A tryptophan on a β-strand is the landmark of this site on a DUF1573 domain-containing protein from Thermonema. Around it lie a pair of glutamines, several aliphatic side chains and a glutamate. The binder is a nanobody, numbered sequentially like the target, not by an antibody scheme. Every structure and outcome here is computed, and none is measured.

Target sequence: MRILLLAIGGLWGLLFHAKAQGRLVFSDSTYQLPHPLKKGQTAEVLLQCTNTGDAPVVIWQVQSSCYCVVSKKPTQAIAPGDSAYIQVSIQSEGLPTGPFRRHLLVISDAFPPEQLLCIEGVVEEKQ

Starting nanobody: DVQLQASGGGSVQAGGSLRLSCVASQNIGIFLSMGWYRQVPGSQRERVALIGLNGKAYAGSVEGRFTISRDNAKNSIYLQMNNLKPEDSAVYYCRAITFRYYWGQGTQVTVSS

Structure prediction before any mutation:
Amino acid sequence: MRILLLAIGGLWGLLFHAKAQGRLVFSDSTYQLPHPLKKGQTAEVLLQCTNTGDAPVVIWQVQSSCYCVVSKKPTQAIAPGDSAYIQVSIQSEGLPTGPFRRHLLVISDAFPPEQLLCIEGVVEEKQ
Amino acid sequence: DVQLQASGGGSVQAGGSLRLSCVASQNIGIFLSMGWYRQVPGSQRERVALIGLNGKAYAGSVEGRFTISRDNAKNSIYLQMNNLKPEDSAVYYCRAITFRYYWGQGTQVTVSS
Repeated sequence: MRILLLAIGGLWGLLFHAKAQGRLVFSDSTYQLPHPLKKGQTAEVLLQCTNTGDAPVVIWQVQSSCYCVVSKKPTQAIAPGDSAYIQVSIQSEGLPTGPFRRHLLVISDAFPPEQLLCIEGVVEEKQ
Repeated sequence: DVQLQASGGGSVQAGGSLRLSCVASQNIGIFLSMGWYRQVPGSQRERVALIGLNGKAYAGSVEGRFTISRDNAKNSIYLQMNNLKPEDSAVYYCRAITFRYYWGQGTQVTVSS
């Protein structure tokens, strides 16, 4: 059990009580696309996360660094011990040819509340 | 460095409206997320509203009453707060996130019954 202690006045009598808290752990903080994308193709990626805490977690928002990376988050709370997926579509038309790196920001009521993820890959020109 | 300047707080009666503004020192297009958080004494800051390239999100307690918006030309985000309730009283903070986290100084909102 993990204890998060906030030093706020009047909390001394509560220092030893566990507080329910969600925690999201992602399978990878950086996901490498397994195959190059040719211009005009879209890759679909499932990013797995697990709630390793003891309170439910709601994902508020997943934001990307460009319109070319679009995500769909779980709408239901993730119960303690459960896993869920963030579905990510990567649209090669919005990416430069060659290696690319793009970020996703996952915002939730877990601790930590903001988690930065990375997706990497390679885009090839059409023949 | 990014600087965030929040303004627009004040006192209103319940049912009233306020509009908060947050001006960034840089082009807001570089942020993954911008938004508003609020805090009452003795509580943690809570998320109120967020905006980014992929859309907006609101706390359930304010959905339908608050609207976040963005004006890239003015490097600003706004929070239109309608039908204010006493429980909306708090210090409201602007926040921006890229690969680093930025906070503005707060602006006080007080709603009297």

Initially, CDR2 lies against target Trp60, Gln61 and Gln63, CDR1 reaches target Ser64, Ser65 and Leu105, and CDR3 gathers around target Glu114.

## Design 1: CDR2 position 55

The mutation is Gly55→Thr, at a glycine whose backbone hydrogen-bonds to target Gln61 and Gln63. The design ranks better and becomes the incumbent. Threonine keeps the backbone bond to Gln63 and engages both glutamines with its side chain, which probably outweighs binder Asn54 losing its bonds to target Ser64.

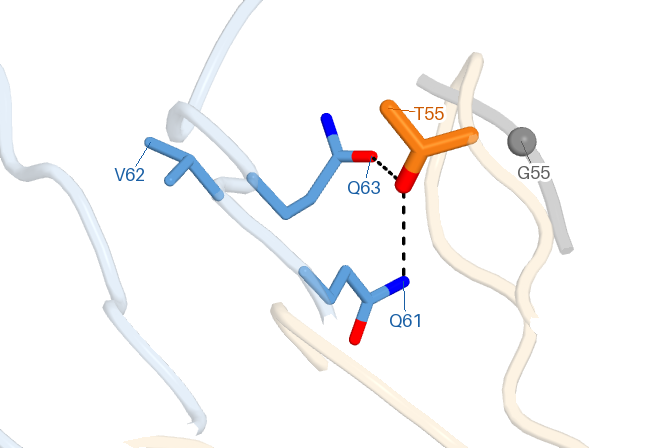
Gly55→Thr beside target Gln61 and Gln63, with the old residue gray, the new one orange and target residues blue. Each close-up shows one of several predicted models, with close polar atoms joined by dashes; a bond that most other predictions lack is treated as absent in the text.

## Design 2: Two hydroxyls

Ser33→Ile/Thr55→Val replaces a serine bonded to target Gln61 and the threonine bonded to both glutamines. The pair underperforms badly in silico, and no reliable pose emerges. Stripping hydroxyls from beside polar amides is a plausible cause, though neither mutation can be blamed alone.

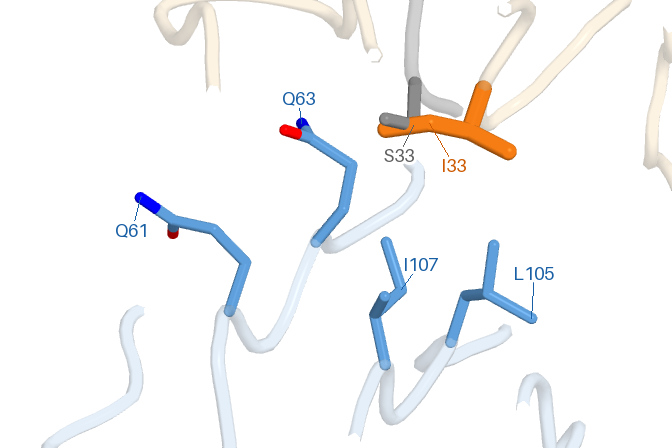
Ser33→Ile among target Gln61, Gln63, Leu105 and Ile107.

## Design 3: CDR2 position 52

Gly52→Thr adds a side chain where glycine only grazes target Gln61 and Gln63. The modelled interaction gets weaker, so glycine stays. Thr52 bonds to Gln61, but binder Ser33 trades that glutamine for target Glu114, and binder Arg47 leaves target Trp60 and Ile107. The rearrangement may cost more than the new bonds return.

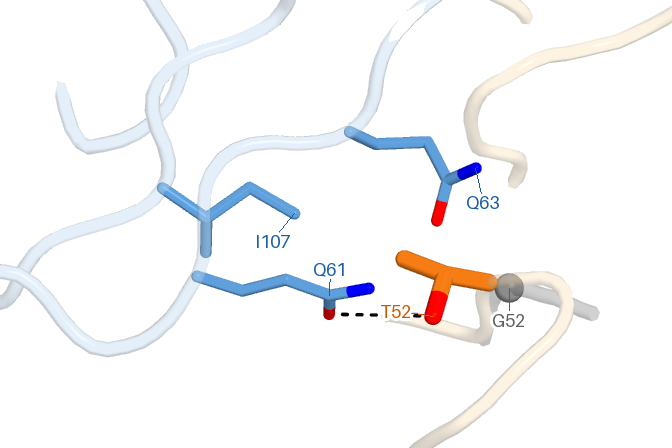
Gly52→Thr near target Gln61, Gln63 and Ile107, with the old binder laid onto the new pose.

## Design 4: Leucine at 55

Thr55→Leu removes the hydroxyl that bonds to target Gln61 and Gln63. This is expected to be a weaker binder than the incumbent. Leucine rests against target Gln61 and Ile107, but that packing apparently cannot replace the threonine's hydrogen bonds.

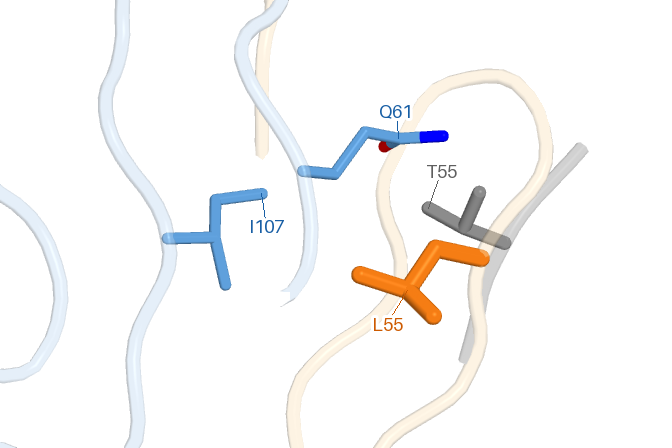
Thr55→Leu beside target Gln61 and Ile107, with the old binder superposed on the new pose.

## Design 5: Positions 52 and 97

Gly52→Thr/Ile97→Phe alters the glycine skimming the target glutamines and a CDR3 isoleucine seated on target Leu105 and Glu114. It ranks far worse, and the nanobody cannot be placed with confidence. The ring may be too bulky, but Thr52 already carries a penalty in this background, and Phe97 is not tested alone.

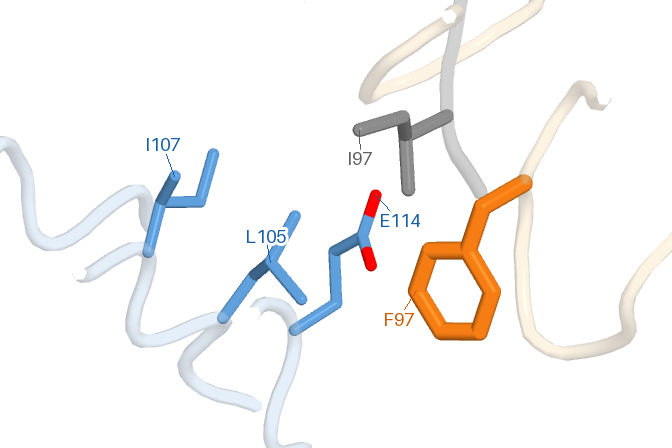
Ile97→Phe with target Leu105, Ile107 and Glu114.

## Design 6: Beside the tryptophan

Tyr58→His changes a residue that just brushes target Trp60. The ranking hardly moves, and tyrosine is retained. Histidine makes the same marginal contact, suggesting that neither ring contributes much.

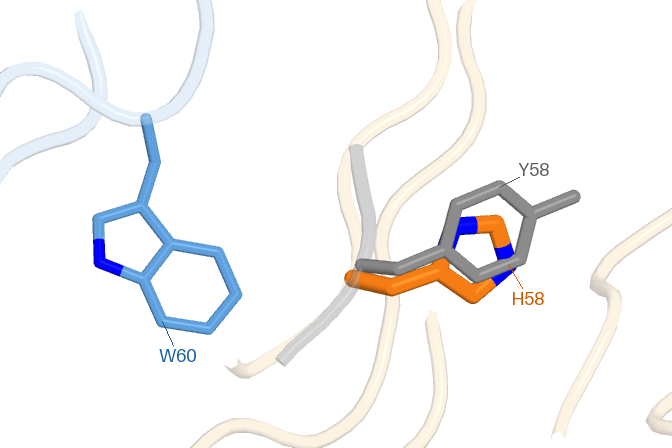
Tyr58→His next to target Trp60.

## Design 7: Histidine at 55

Thr55→His puts a polar ring in place of the threonine bonded to target Gln61 and Gln63. It is expected to hurt severely, and yields no dependable pose. Taken with leucine, this suggests that the position needs small size as well as hydrogen bonding.

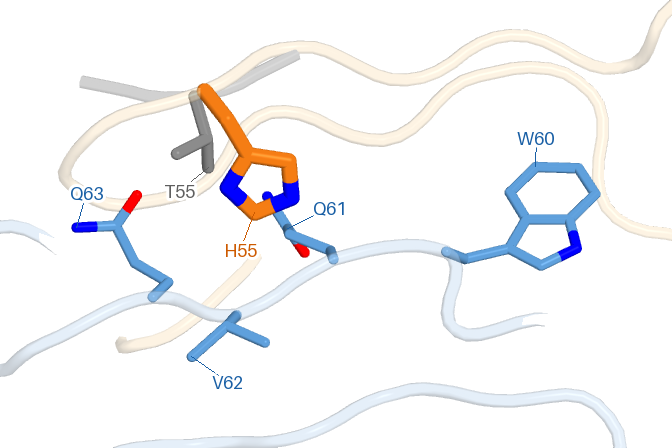
Thr55→His laid onto the earlier design's pose, near target Trp60, Gln61 and Gln63.

## Design 8: Positions 57 and 99

In Ala57→Leu/Phe99→Ser, the outgoing alanine touches target Trp60, and the phenylalanine lies against target His103 and Leu116. The design outperforms the incumbent in silico, and both mutations are carried forward with Thr55.

Leu57 spans target Trp60, Gln61 and Ile107, while Ser99 scarcely reaches the phenylalanine's partners. Binder Ser33 also shifts its bond from target Gln61 to Gln63. Fuller coverage of the hydrophobic patch is an attractive explanation, but the two contributions cannot be separated.

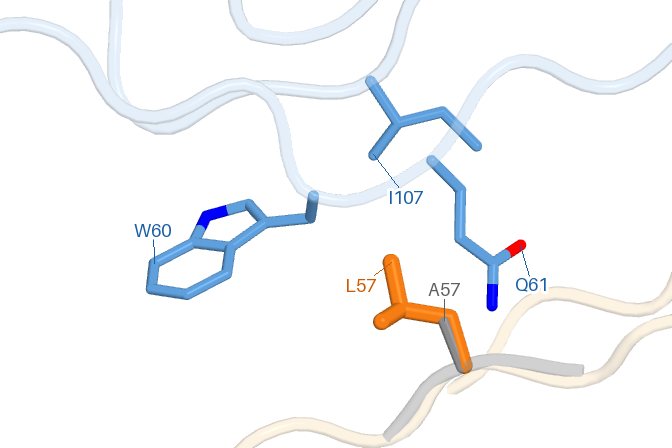
Ala57→Leu with target Trp60, Gln61 and Ile107, the old binder overlaid on the new pose.

## Design 9: Threonine at 52

Gly52→Thr now enters the updated incumbent, where the glycine lightly touches only target Gln63. The modelled interaction gets stronger, and Thr52 is kept.

As in design 3, it bonds to target Gln61, and binder Ser33 turns to target Glu114. In the nanobody framework, Tyr37 and Gln44 gain packing against target Pro113 and Phe111, respectively. Ser33 has already given up Gln61 in this background, so threonine may now claim it at less cost. The same mutation can thus rank in opposite directions depending on the rest of the binder.

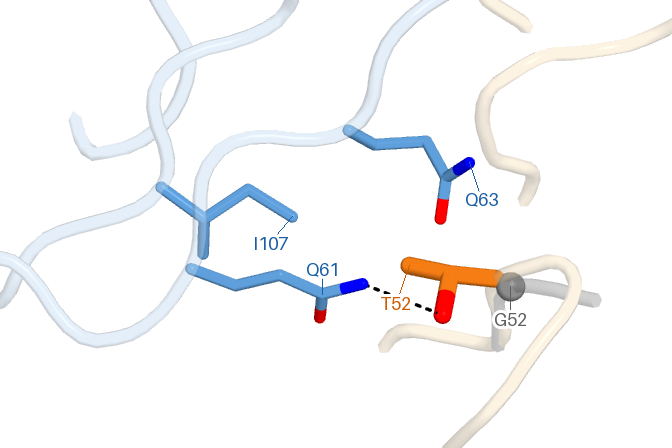
Gly52→Thr among target Gln61, Gln63 and Ile107, with the old binder laid onto the new pose.

## Design 10: A longer amide

Asn54→Gln lengthens a side chain that hydrogen-bonds to target Gln63. Predicted binding is about the same, and the incumbent stands. Gln54 only skims the two target glutamines, so the lost bond seems to matter little.

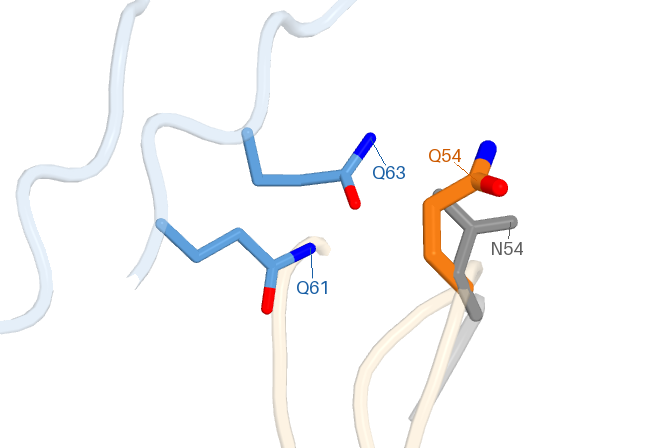
Asn54→Gln near target Gln61 and Gln63.

## Design 11: Isoleucine at 99

Ser99→Ile replaces a serine that by now rests on target His103. The design ranks worse. Isoleucine touches the same histidine, and binder Leu50 gains contact with target Ile107, so the contacts do not explain the decline.

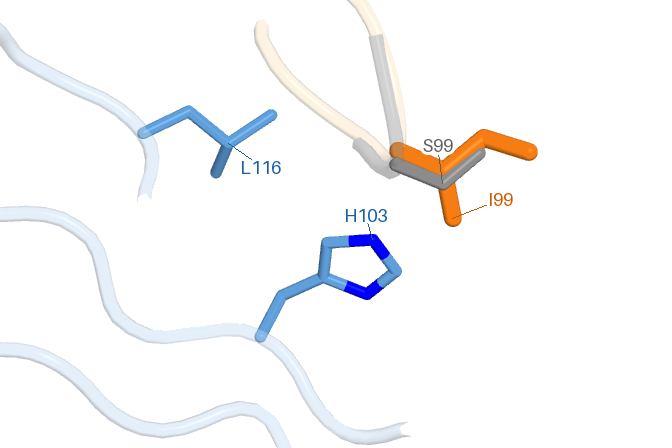
Ser99→Ile beside target His103 and Leu116.

## Design 12: Positions 53 and 101

Leu53→Tyr/Tyr101→Lys changes a leucine lying on target Gln63 and a tyrosine that both packs against target Leu116 and bonds to its backbone. The result is expected to be a much weaker binder. Tyr53 hardly reaches Gln63, Lys101 bonds instead to the backbone of target Glu114, and binder Ile97 loses Leu116. Lost packing in either loop, or both, could be responsible.

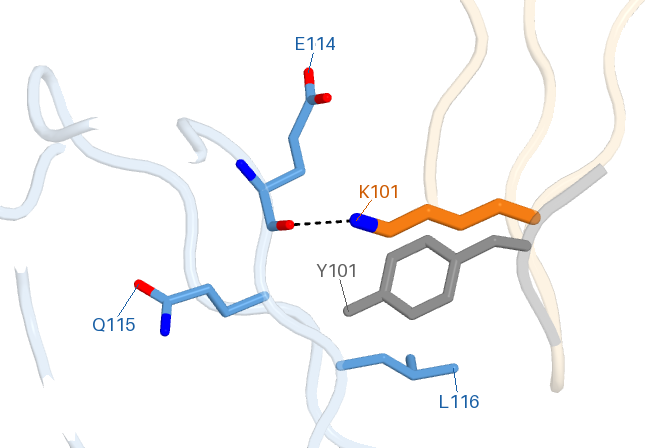
Tyr101→Lys along target Glu114, Gln115 and Leu116.

## Design 13: Acids in CDR3

Arg100→Glu/Tyr101→Asp replaces an arginine grazing target Leu116 and the tyrosine held against that same residue. It underperforms the incumbent by a wide margin in silico. Glu100 remains peripheral, and Asp101 finds no lasting partner. Losing the ring probably matters, and negative charge near target Glu114 may add to the cost.

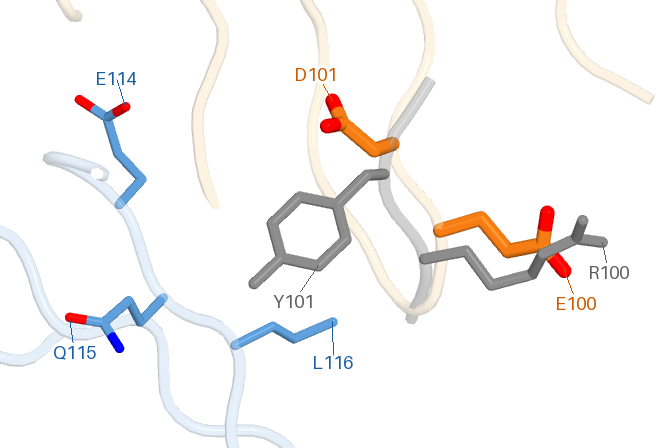
Arg100→Glu/Tyr101→Asp with target Glu114, Gln115 and Leu116.

## Design 14: Proline at 101

Tyr101→Pro changes only the tyrosine that packs and hydrogen-bonds at target Leu116. The mutation is expected to hurt. Proline makes no persistent target contact, and binder Leu53 and Ser99 lose their packing too. This supports a role for the tyrosine, although proline may also distort the loop.

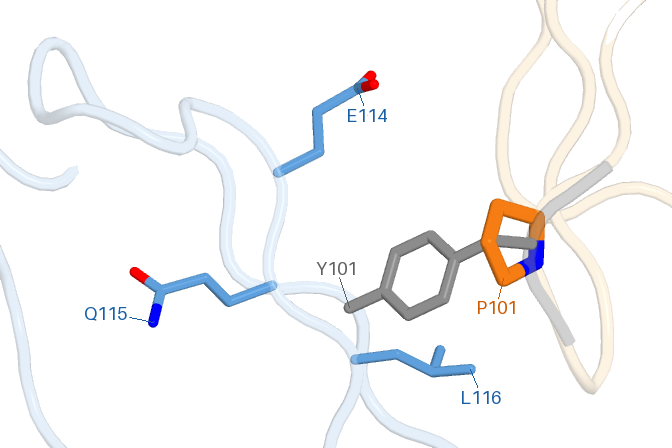
Tyr101→Pro opposite target Glu114, Gln115 and Leu116.

## Design 15: Asparagine at 99

Ser99→Asn enlarges the residue resting on target His103. It ranks about level with the incumbent, which keeps serine. Asparagine preserves the contact, hinting that compact polar residues are interchangeable here.

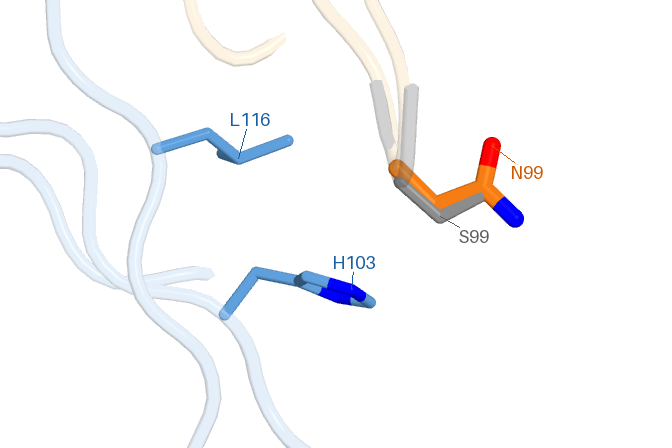
Ser99→Asn near target His103 and Leu116.

## Design 16: Histidine at 52

Thr52→His replaces the threonine bonded to target Gln61. The modelled interaction gets far weaker. Histidine leans on target Gln63 and Ile107 without making that bond, and binder Arg47 loses its bond to the backbone of target Ser108. The ring is probably too large to fit without disturbing its surroundings.

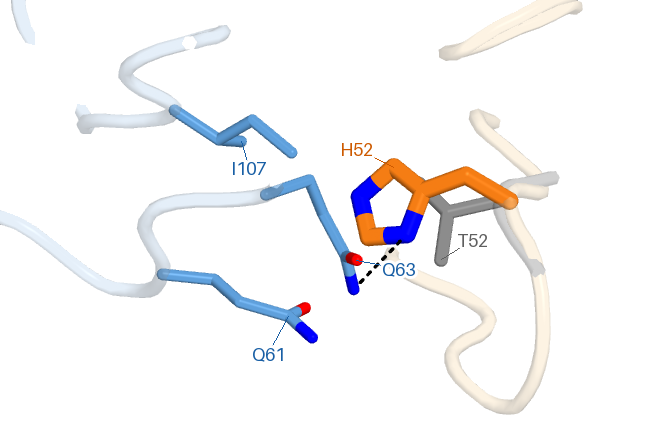
Thr52→His among target Gln61, Gln63 and Ile107.

## The best design

Design 9, carrying Gly52→Thr/Gly55→Thr/Ala57→Leu/Phe99→Ser, is the best overall. It ranks far better than the start, and its interface is predicted with moderate confidence.

Final nanobody: DVQLQASGGGSVQAGGSLRLSCVASQNIGIFLSMGWYRQVPGSQRERVALITLNTKLYAGSVEGRFTISRDNAKNSIYLQMNNLKPEDSAVYYCRAITSRYYWGQGTQVTVSS

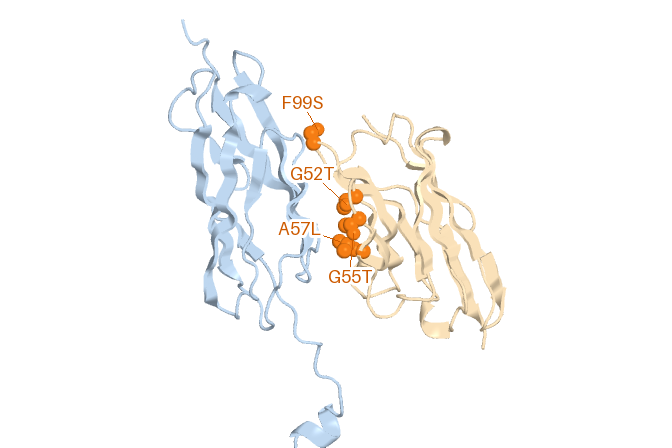
The final complex, with the target pale blue, the binder pale orange and the mutated side chains as orange spheres.

## What this target wants

The predictions favor small hydrogen-bonding side chains facing target Gln61 and Gln63. Threonine is preferred at binder position 55, and at 52 once Leu57 and Ser99 are present. Leu57 covers the patch around target Trp60 when introduced, though its benefit is never separated from that of Ser99. Neither Thr55 nor Leu57 is among the final model's main contacts, so their eventual roles are less certain.

In that model, binder Leu32 and Ile97 supply aliphatic packing on target Leu105, while the hydroxyls of binder Ser33 and Tyr37 bond to target Glu114. Framework Gln44 and Arg47 meet the target loop containing Phe111 and Pro113. In CDR3, the predictions favor tyrosine at 101, against target Leu116, and serine or asparagine at 99, beside target His103. Binder positions 54 and 58 tolerate the conservative changes tried.

The predictions disfavor histidine at binder position 52, leucine or histidine at 55, isoleucine at 99 and proline at 101. On the weaker evidence of paired mutations, they also argue against removing the hydroxyls at 33 and 55, placing aromatic rings at 53 or 97, and introducing an acid at 100 or either charge at 101.